Researcher: The target is a bacterial ABM domain-containing protein.

Target sequence: MYKQLFLLHKSEDDKALSHFKENIIAHLSELSEKKINLAKVESNLLLDQKYSYFCEIVFDSKDKMNELMNSKTGKQLTKDLMDFHKLITVISINYDIEE

Starting minibinder: MSREEFRRELARLLRGVLEEARRRGDDDLVEVLEEVLDQLESPAVLDEAAANVDNPDQISAWEVLKIVMARLRAKRARQ

Backbone model:
């Protein structure tokens, strides 16, 4: 199992959330052929944190993630993420730990 | 797709993003993309990316960017 977490940063830009929904979540939904749920980030127990909203996508494997990211939709998503690199953190998680 | 064909398509995608980043004055992204494009001129990054996946014919821009960013961070830490 391979997972990607998409975290929107807190910002005063009124358009940041609409961009996240219309470009990131919409392309992730198309890519996975599933509904991608928007979640609100509430707190860190003891430390400040910089995130406002969250979504995630799960792949069967890293190879499947790479295959889908090479699609037309995957290439567009990659461009969107580069354009908005200051507002969105992406964390990739590989559950297939060997040794 | 062949690895050389993948390299050319990735370079084209990254140059498009680089041009937009230059136009809007995103200096941090410009620096990163110029380094990525420079490293793509040799086979070393793509060879490493192929070694990091179970299917060496299944590389994406994400594997390449991960490797280049790791190399760039290591280079900056030594300075």
């Amino acid at each position: 199992m391979y997972k990607q977490l998409f975290l929107l940063h807190k910002s005063e830009d009124d358009k940041a959330l609409s961009h996240f929904k219309e470009n990131i979540i919409a392309h992730l939904s198309e890519l996975s052929e599933k509904k991608i749920n928007l979640a609100k980030v509430e707190s860190n127990l003891l430390l400040d944190q910089k995130y406002s909203y969250f979504c995630e996508i799960v792949f069967d494997s890293k190879d499947k993630m790479n295959e889908l990211m090479n699609s037309k939709t995957g290439k567009q998503l990659t461009k969107d993420l580069m354009d908005f690199h200051k507002l969105i953190t992406v964390i990739s998680i590989n559950y297939d730990i060997e040794e | 797709m062949s690895r050389e064909e993948f390299r050319r398509e990735l370079a084209r995608l990254l140059r498009g993003v680089l041009e937009e980043a230059r136009r809007r004055g995103d200096d941090d992204l410009v620096e990163v993309l110029e380094e990525v494009l420079d490293q793509l001129e040799s086979p070393a990054v793509l060879d490493e990316a192929a070694a990091n996946v179970d299917n060496p014919d299944q590389i994406s821009a994400w594997e390449v960017l991960k490797i280049v960013m790791a190399r760039l961070r290591a280079k900056r830490a030594r300075q």

Modeller: All structures and binding outcomes here are computed predictions, not measurements.

Researcher: The first step is Q58A/E63Q, in the binder's helix 4 and the loop before it. What happens?

Modeller: Computed binding goes down sharply. Binder Q58 originally rests against target E67, while binder E63 forms a salt bridge with target K62 and a hydrogen bond with target N66. The variant has no reliable pose. Lost packing or lost charge could be responsible, but this step cannot separate them.

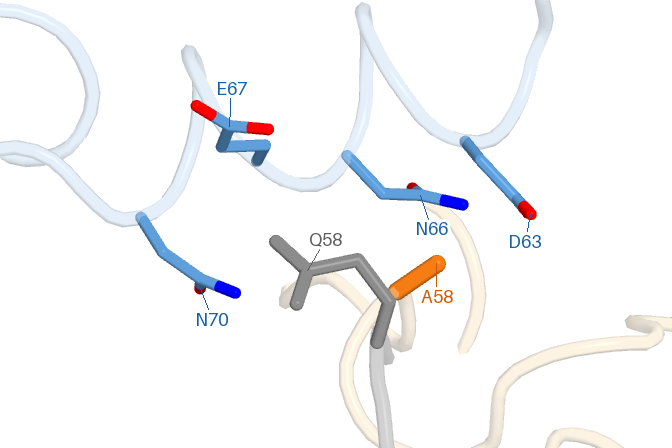
Q58A overlaid on the earlier pose, with the old side chain gray, the new one orange and target D63, N66, E67 and N70 blue. In every panel, a dashed line is a polar contact in that particular model; only those that persist from model to model count as bonds in the text.

Researcher: What about F6T/N55F, in helix 1 and that same loop?

Modeller: It comes out behind the starting design in the prediction. Binder F6 only grazes target N70, and binder N55 has a backbone hydrogen bond with target D63. Such a bond need not depend on the side chain, so with the new pose uncertain, the contacts leave this loss unexplained.

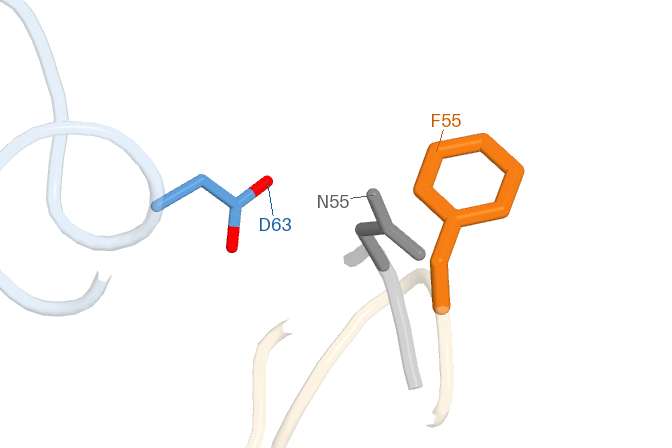
N55F beside target D63.

Researcher: And L33M, in helix 2?

Modeller: Predicted binding is reduced. The leucine makes only glancing contact with target M82, and the variant cannot be placed with confidence. Methionine is also hydrophobic but more flexible, so it may support the binder's own helix packing less well.

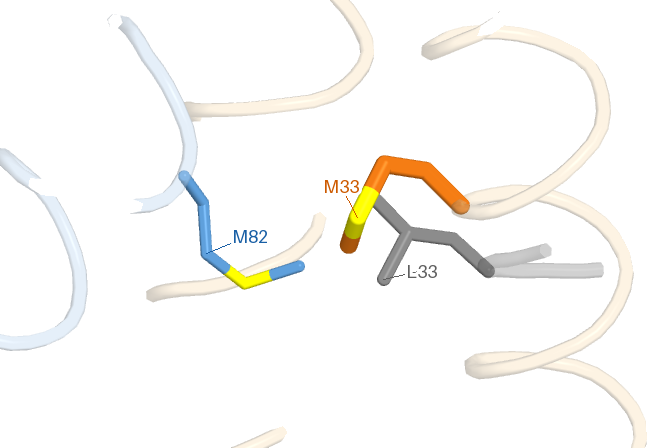
L33M beside target M82.

Researcher: How does A61F, in helix 4, fare?

Modeller: It is disfavored by the calculation. The alanine just brushes target N70, and no dependable pose emerges with phenylalanine. A bulky, rigid ring may be hard to fit where this helix meets the target.

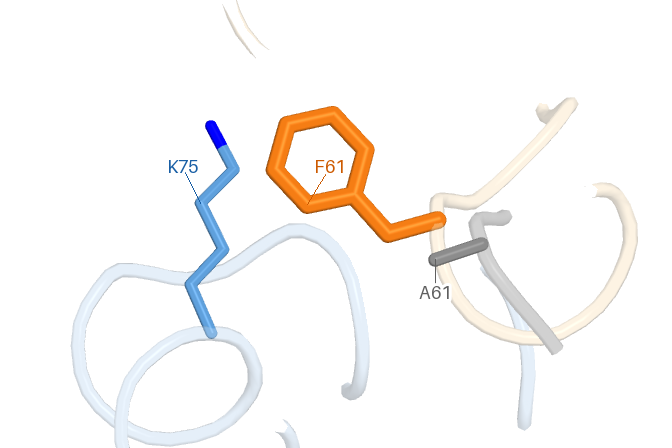
A61F with target K75.

Researcher: What does R24D/D54N do, in helix 1 and the loop after helix 3?

Modeller: It is far inferior by the score, with no trustworthy pose. Binder R24 forms a salt bridge with target D83, which an aspartate would tend to repel. Binder D54 lies near the like-charged target D63, so asparagine could relieve a repulsion, but any such benefit is hidden in the pair.

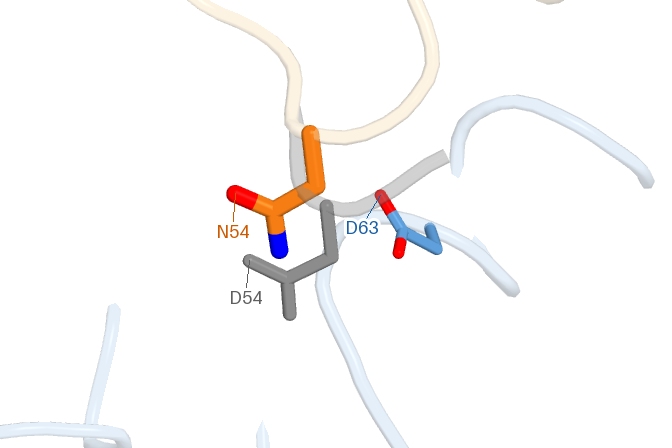
D54N beside target D63.

Researcher: Next is D26T/L65V, in the loop after helix 1 and in helix 4.

Modeller: Predicted binding is greatly reduced. Binder D26 lies against target H85, hydrogen-bonds to it and pairs with the charge of target K86. Binder L65 scarcely reaches target M82. Threonine removes the charge and valine shortens the reach. Either could matter, and the new contacts are unresolved.

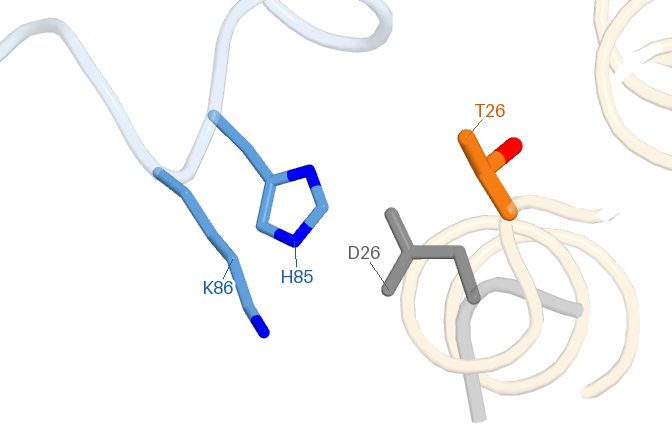
D26T with target H85 and K86.

Researcher: What about E63D by itself?

Modeller: Computed binding drops steeply, and the pose becomes uncertain. Aspartate keeps the negative charge but is one carbon shorter. That suggests charge is insufficient here without glutamate's reach toward target K62 and N66.

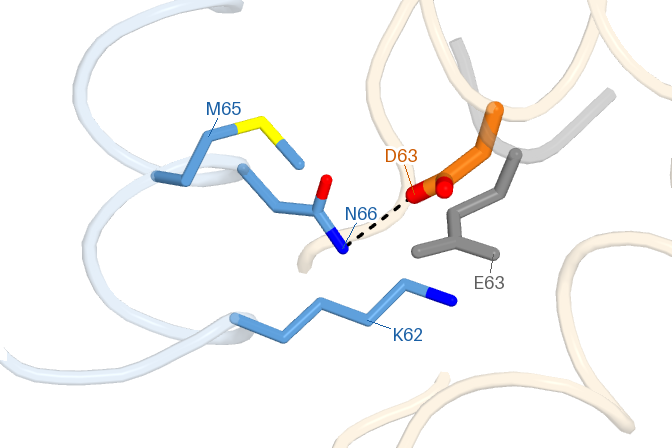
E63D with target K62, M65 and N66.

Researcher: And S60I, just before helix 4?

Modeller: It comes out far behind in the prediction. The serine sits against target N66 and hydrogen-bonds to it. Isoleucine has no hydroxyl and adds branched bulk, which plausibly spoils a close polar fit, though there is no firm pose to confirm that.

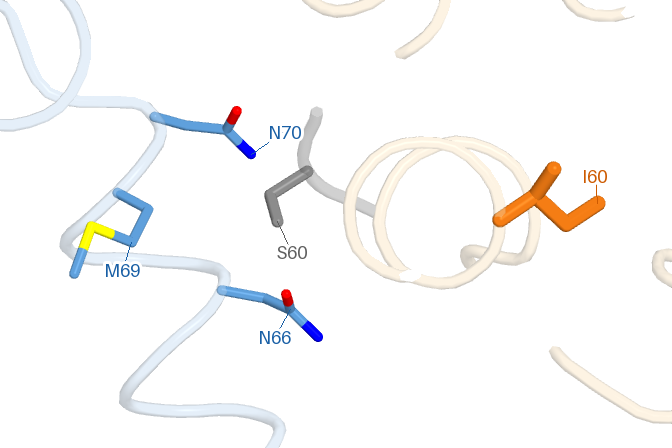
S60I overlaid on the earlier pose, with target N66, M69 and N70.

Researcher: How does W62F/E63Q, in helix 4, compare?

Modeller: It is strongly disfavored by the calculation and finds no settled placement. Binder W62 nestles among target Q4, F6, M69, L81 and V90, a largely hydrophobic pocket, and hydrogen-bonds to target T78. Phenylalanine is smaller and lacks the ring NH, but its effect cannot be separated from removing the charge of binder E63.

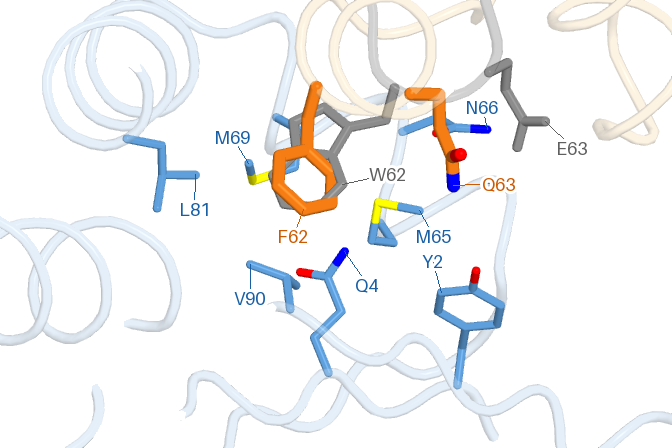
W62F/E63Q with target Y2, Q4, M65, N66, M69, L81 and V90.

Researcher: What does E63Y give?

Modeller: Predicted binding is much reduced, with no convincing pose. A large neutral ring replaces the carboxylate facing target K62 and N66. Together with E63D, this suggests the site suits glutamate's particular combination of length, shape and charge.

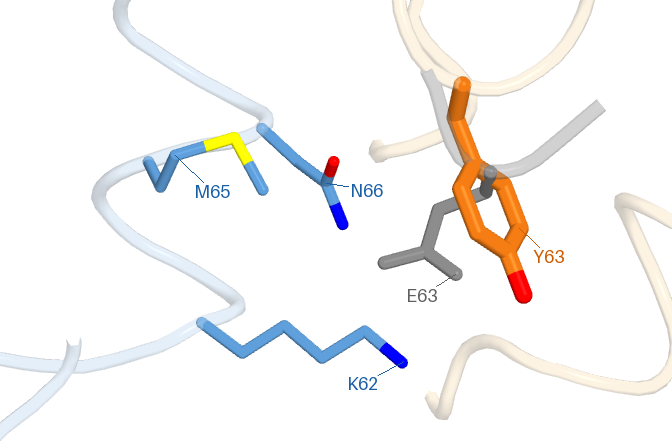
E63Y with target K62, M65 and N66.

Researcher: And R24K/V53Y, in helix 1 and the loop after helix 3?

Modeller: It is far inferior by the score, and its placement is unclear. Lysine keeps the positive charge facing target D83 but lacks arginine's broad hydrogen-bonding tip. Binder V53 only skims target K62, D63 and N66, where tyrosine might cause crowding. Neither mutation is tested alone.

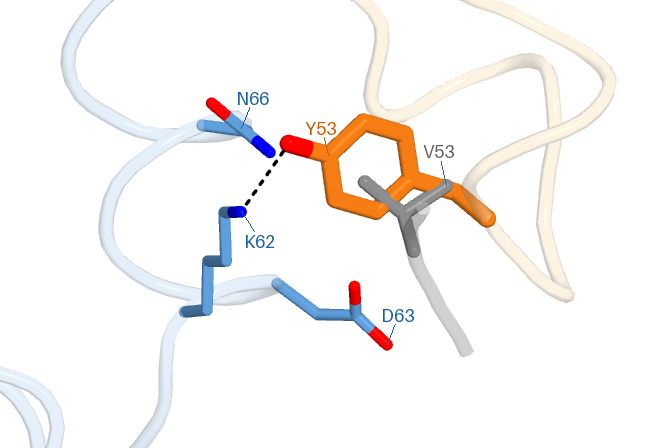
V53Y with target K62, D63 and N66.

Researcher: What happens with L29R, in helix 2?

Modeller: Computed binding falls a long way. The leucine lies against target H85, and the variant yields no reliable complex. A long, charged side chain probably substitutes poorly for that compact nonpolar surface, especially with target K86 nearby.

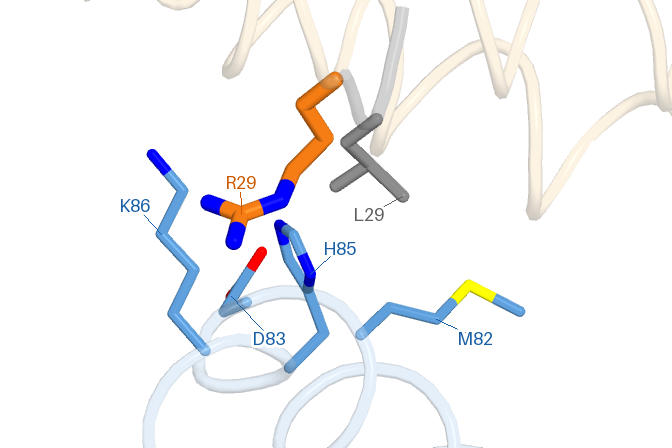
L29R overlaid on the earlier pose, with target M82, D83, H85 and K86.

Researcher: What about R24Y alone?

Modeller: It is heavily disfavored by the calculation, with the pose in doubt. Tyrosine cannot form the salt bridge to target D83. Every replacement of binder R24 so far belongs to a losing variant, consistent with a preference for arginine, although only this step isolates the position.

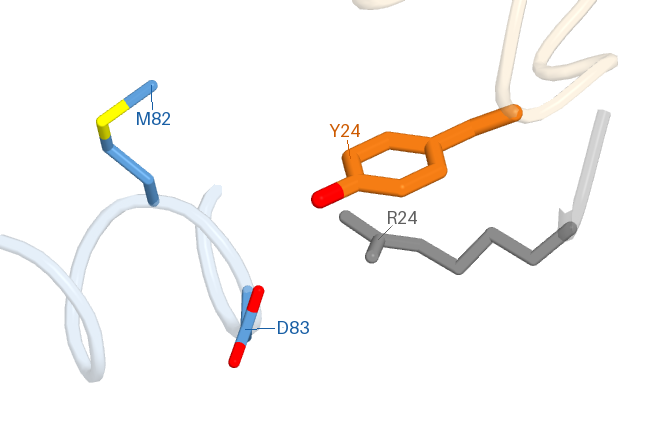
R24Y with target M82 and D83.

Researcher: How does D54R/E63Y do?

Modeller: It lands far behind in the prediction, without a dependable pose. Arginine could in principle turn repulsion from target D63 into attraction. But E63Y is already very costly alone, so the pair says little about D54R. The starting sequence remains the best design so far.

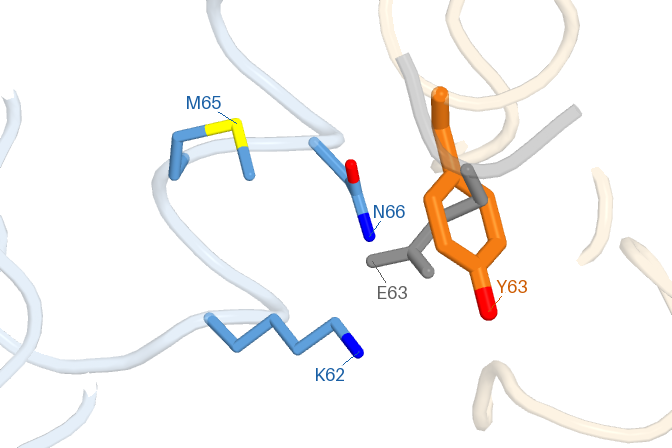
E63Y near target K62, M65 and N66.

Researcher: And L65R, in helix 4?

Modeller: Computed binding goes up greatly, and L65R is carried forward. Where leucine hardly reaches target M82, arginine lies against target T78, M82 and V90. It forms no salt bridge, so the likely benefit is a long side chain acting as a packing surface.

Elsewhere, binder W62 gains packing with target L77 and T78, and binder E20 meets target D83. Binder R24 loses its salt bridge to target D83, while binder D26 loses its bridge to target K86 and its packing with target H85. Those contacts appear dispensable in this arrangement.

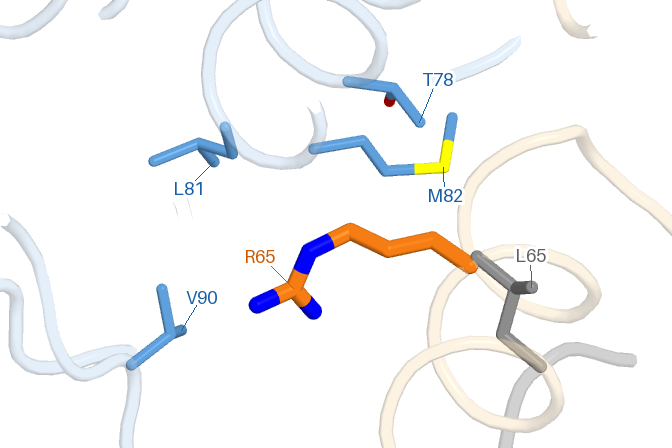
L65R with target T78, L81, M82 and V90.

Researcher: With that in place, what does W62Y do?

Modeller: It is far inferior by the score to the best design so far. The tryptophan now contacts target Q4, F6, M65, M69, L77, T78, L81 and V90. Tyrosine gives no clear pose. It may match this pocket's shape poorly and bring a hydroxyl into mostly nonpolar surroundings.

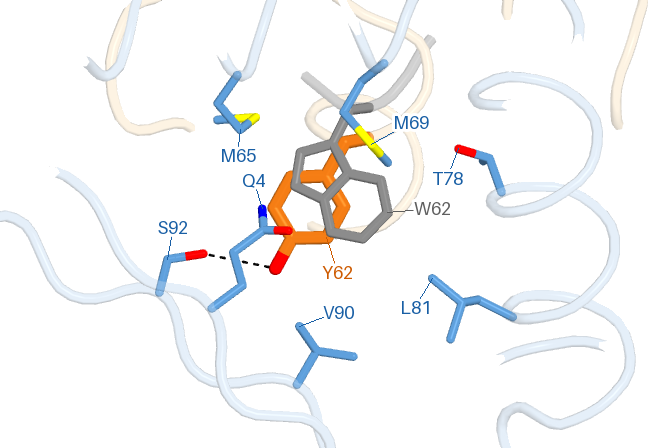
W62Y with target Q4, M65, M69, T78, L81, V90 and S92.

Researcher: What about V17F/A61T, in helices 1 and 4?

Modeller: Predicted binding is sharply reduced. Binder V17 fits against target K79 and M82, while binder A61 lightly touches target N70 and T78. Both replacements add bulk, so crowding is plausible, but the complex is too uncertain to locate the problem.

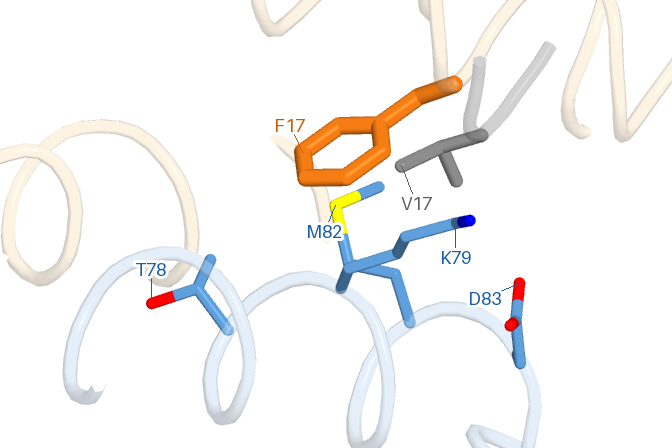
V17F with target T78, K79, M82 and D83.

Researcher: And E20R/Q58N, in helix 1 and the loop before helix 4?

Modeller: It comes out ahead in the prediction, and both mutations are kept. Binder E20 places an acid against target D83, whereas arginine keeps the packing and adds a salt bridge. Binder Q58 touches target D63 and hydrogen-bonds to the backbone of target E67. The shorter asparagine instead bonds to the backbone of target D63 and rests against target N66 and E67.

Binder L29 also regains contact with target H85, while binder S60 loses its packing against target N66. The charge pairing is an appealing explanation, but neither mutation can take the credit alone.

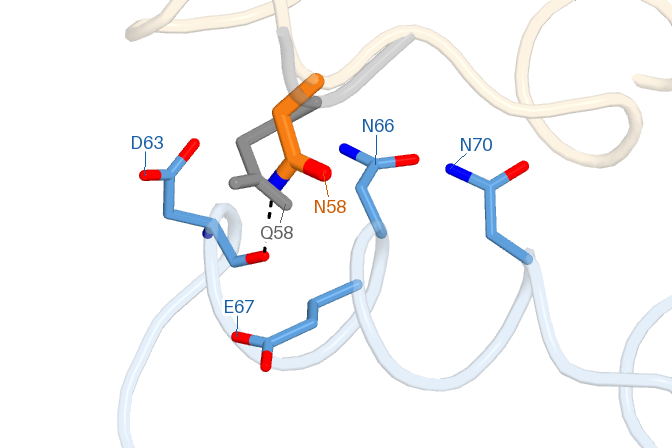
Q58N with target D63, N66, E67 and N70.

Researcher: How does A61L/W62N, in helix 4, compare?

Modeller: Computed binding goes down relative to the best design so far. The leucine packs against target K75 and T78 and has a backbone hydrogen bond with target N70. The asparagine, however, keeps only target M65 and M69 from the tryptophan's pocket. Binder S60 and R65 gain packing with target N66 and V90 respectively, and binder V68 loses target M82.

Emptying the pocket probably outweighs the gains. The contacts do not explain why this pair suffers less than W62Y.

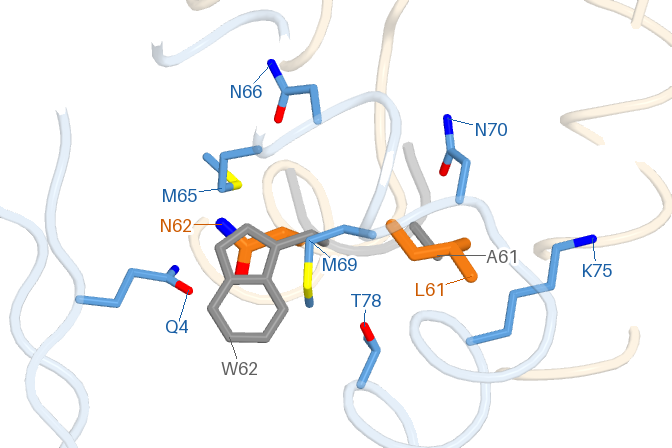
A61L/W62N with target Q4, M65, N66, M69, N70, K75 and T78.

Researcher: Which design is best overall?

Modeller: The one carrying E20R/Q58N/L65R. It is far superior to the start by the score, and its interface is predicted with confidence.

Final sequence: MSREEFRRELARLLRGVLERARRRGDDDLVEVLEEVLDQLESPAVLDEAAANVDNPDNISAWEVRKIVMARLRAKRARQ

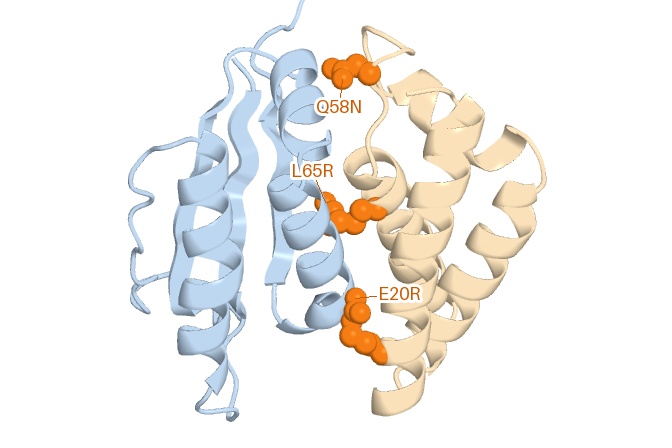
The whole final complex, with the target pale blue, the binder pale orange and the side chains changed by E20R/Q58N/L65R as orange spheres.

Researcher: What does this target want from a binder?

Modeller: The predictions favor tryptophan at binder position 62, filling the pocket between the target's strands and helices, and a long arginine at 65 lying across target T78 and M82. Aliphatic binder residues L13, L14, V17 and V68 cover the target's K75, K79 and M82 surface, while binder L29, M69 and L72 surround target H85.

Around that core, they favor arginines at binder positions 20 and 24 facing target D83, with binder D26 and R76 hydrogen-bonding to target H85. Near target N66, they favor closely fitting polar side chains: binder N58, S60 and E63. That glutamate keeps its hydrogen bond to target N66 in the final model but no longer bridges to target K62, so its reach may matter as much as its charge.

The predictions argue against replacing binder W62, E63, R24 or L33, putting arginine at 29, or adding bulk at 60 and 61. Added bulk at binder position 17 is also suspect, though seen only in a pair. Even conservative swaps such as E63D and W62Y carry a large cost in predicted binding.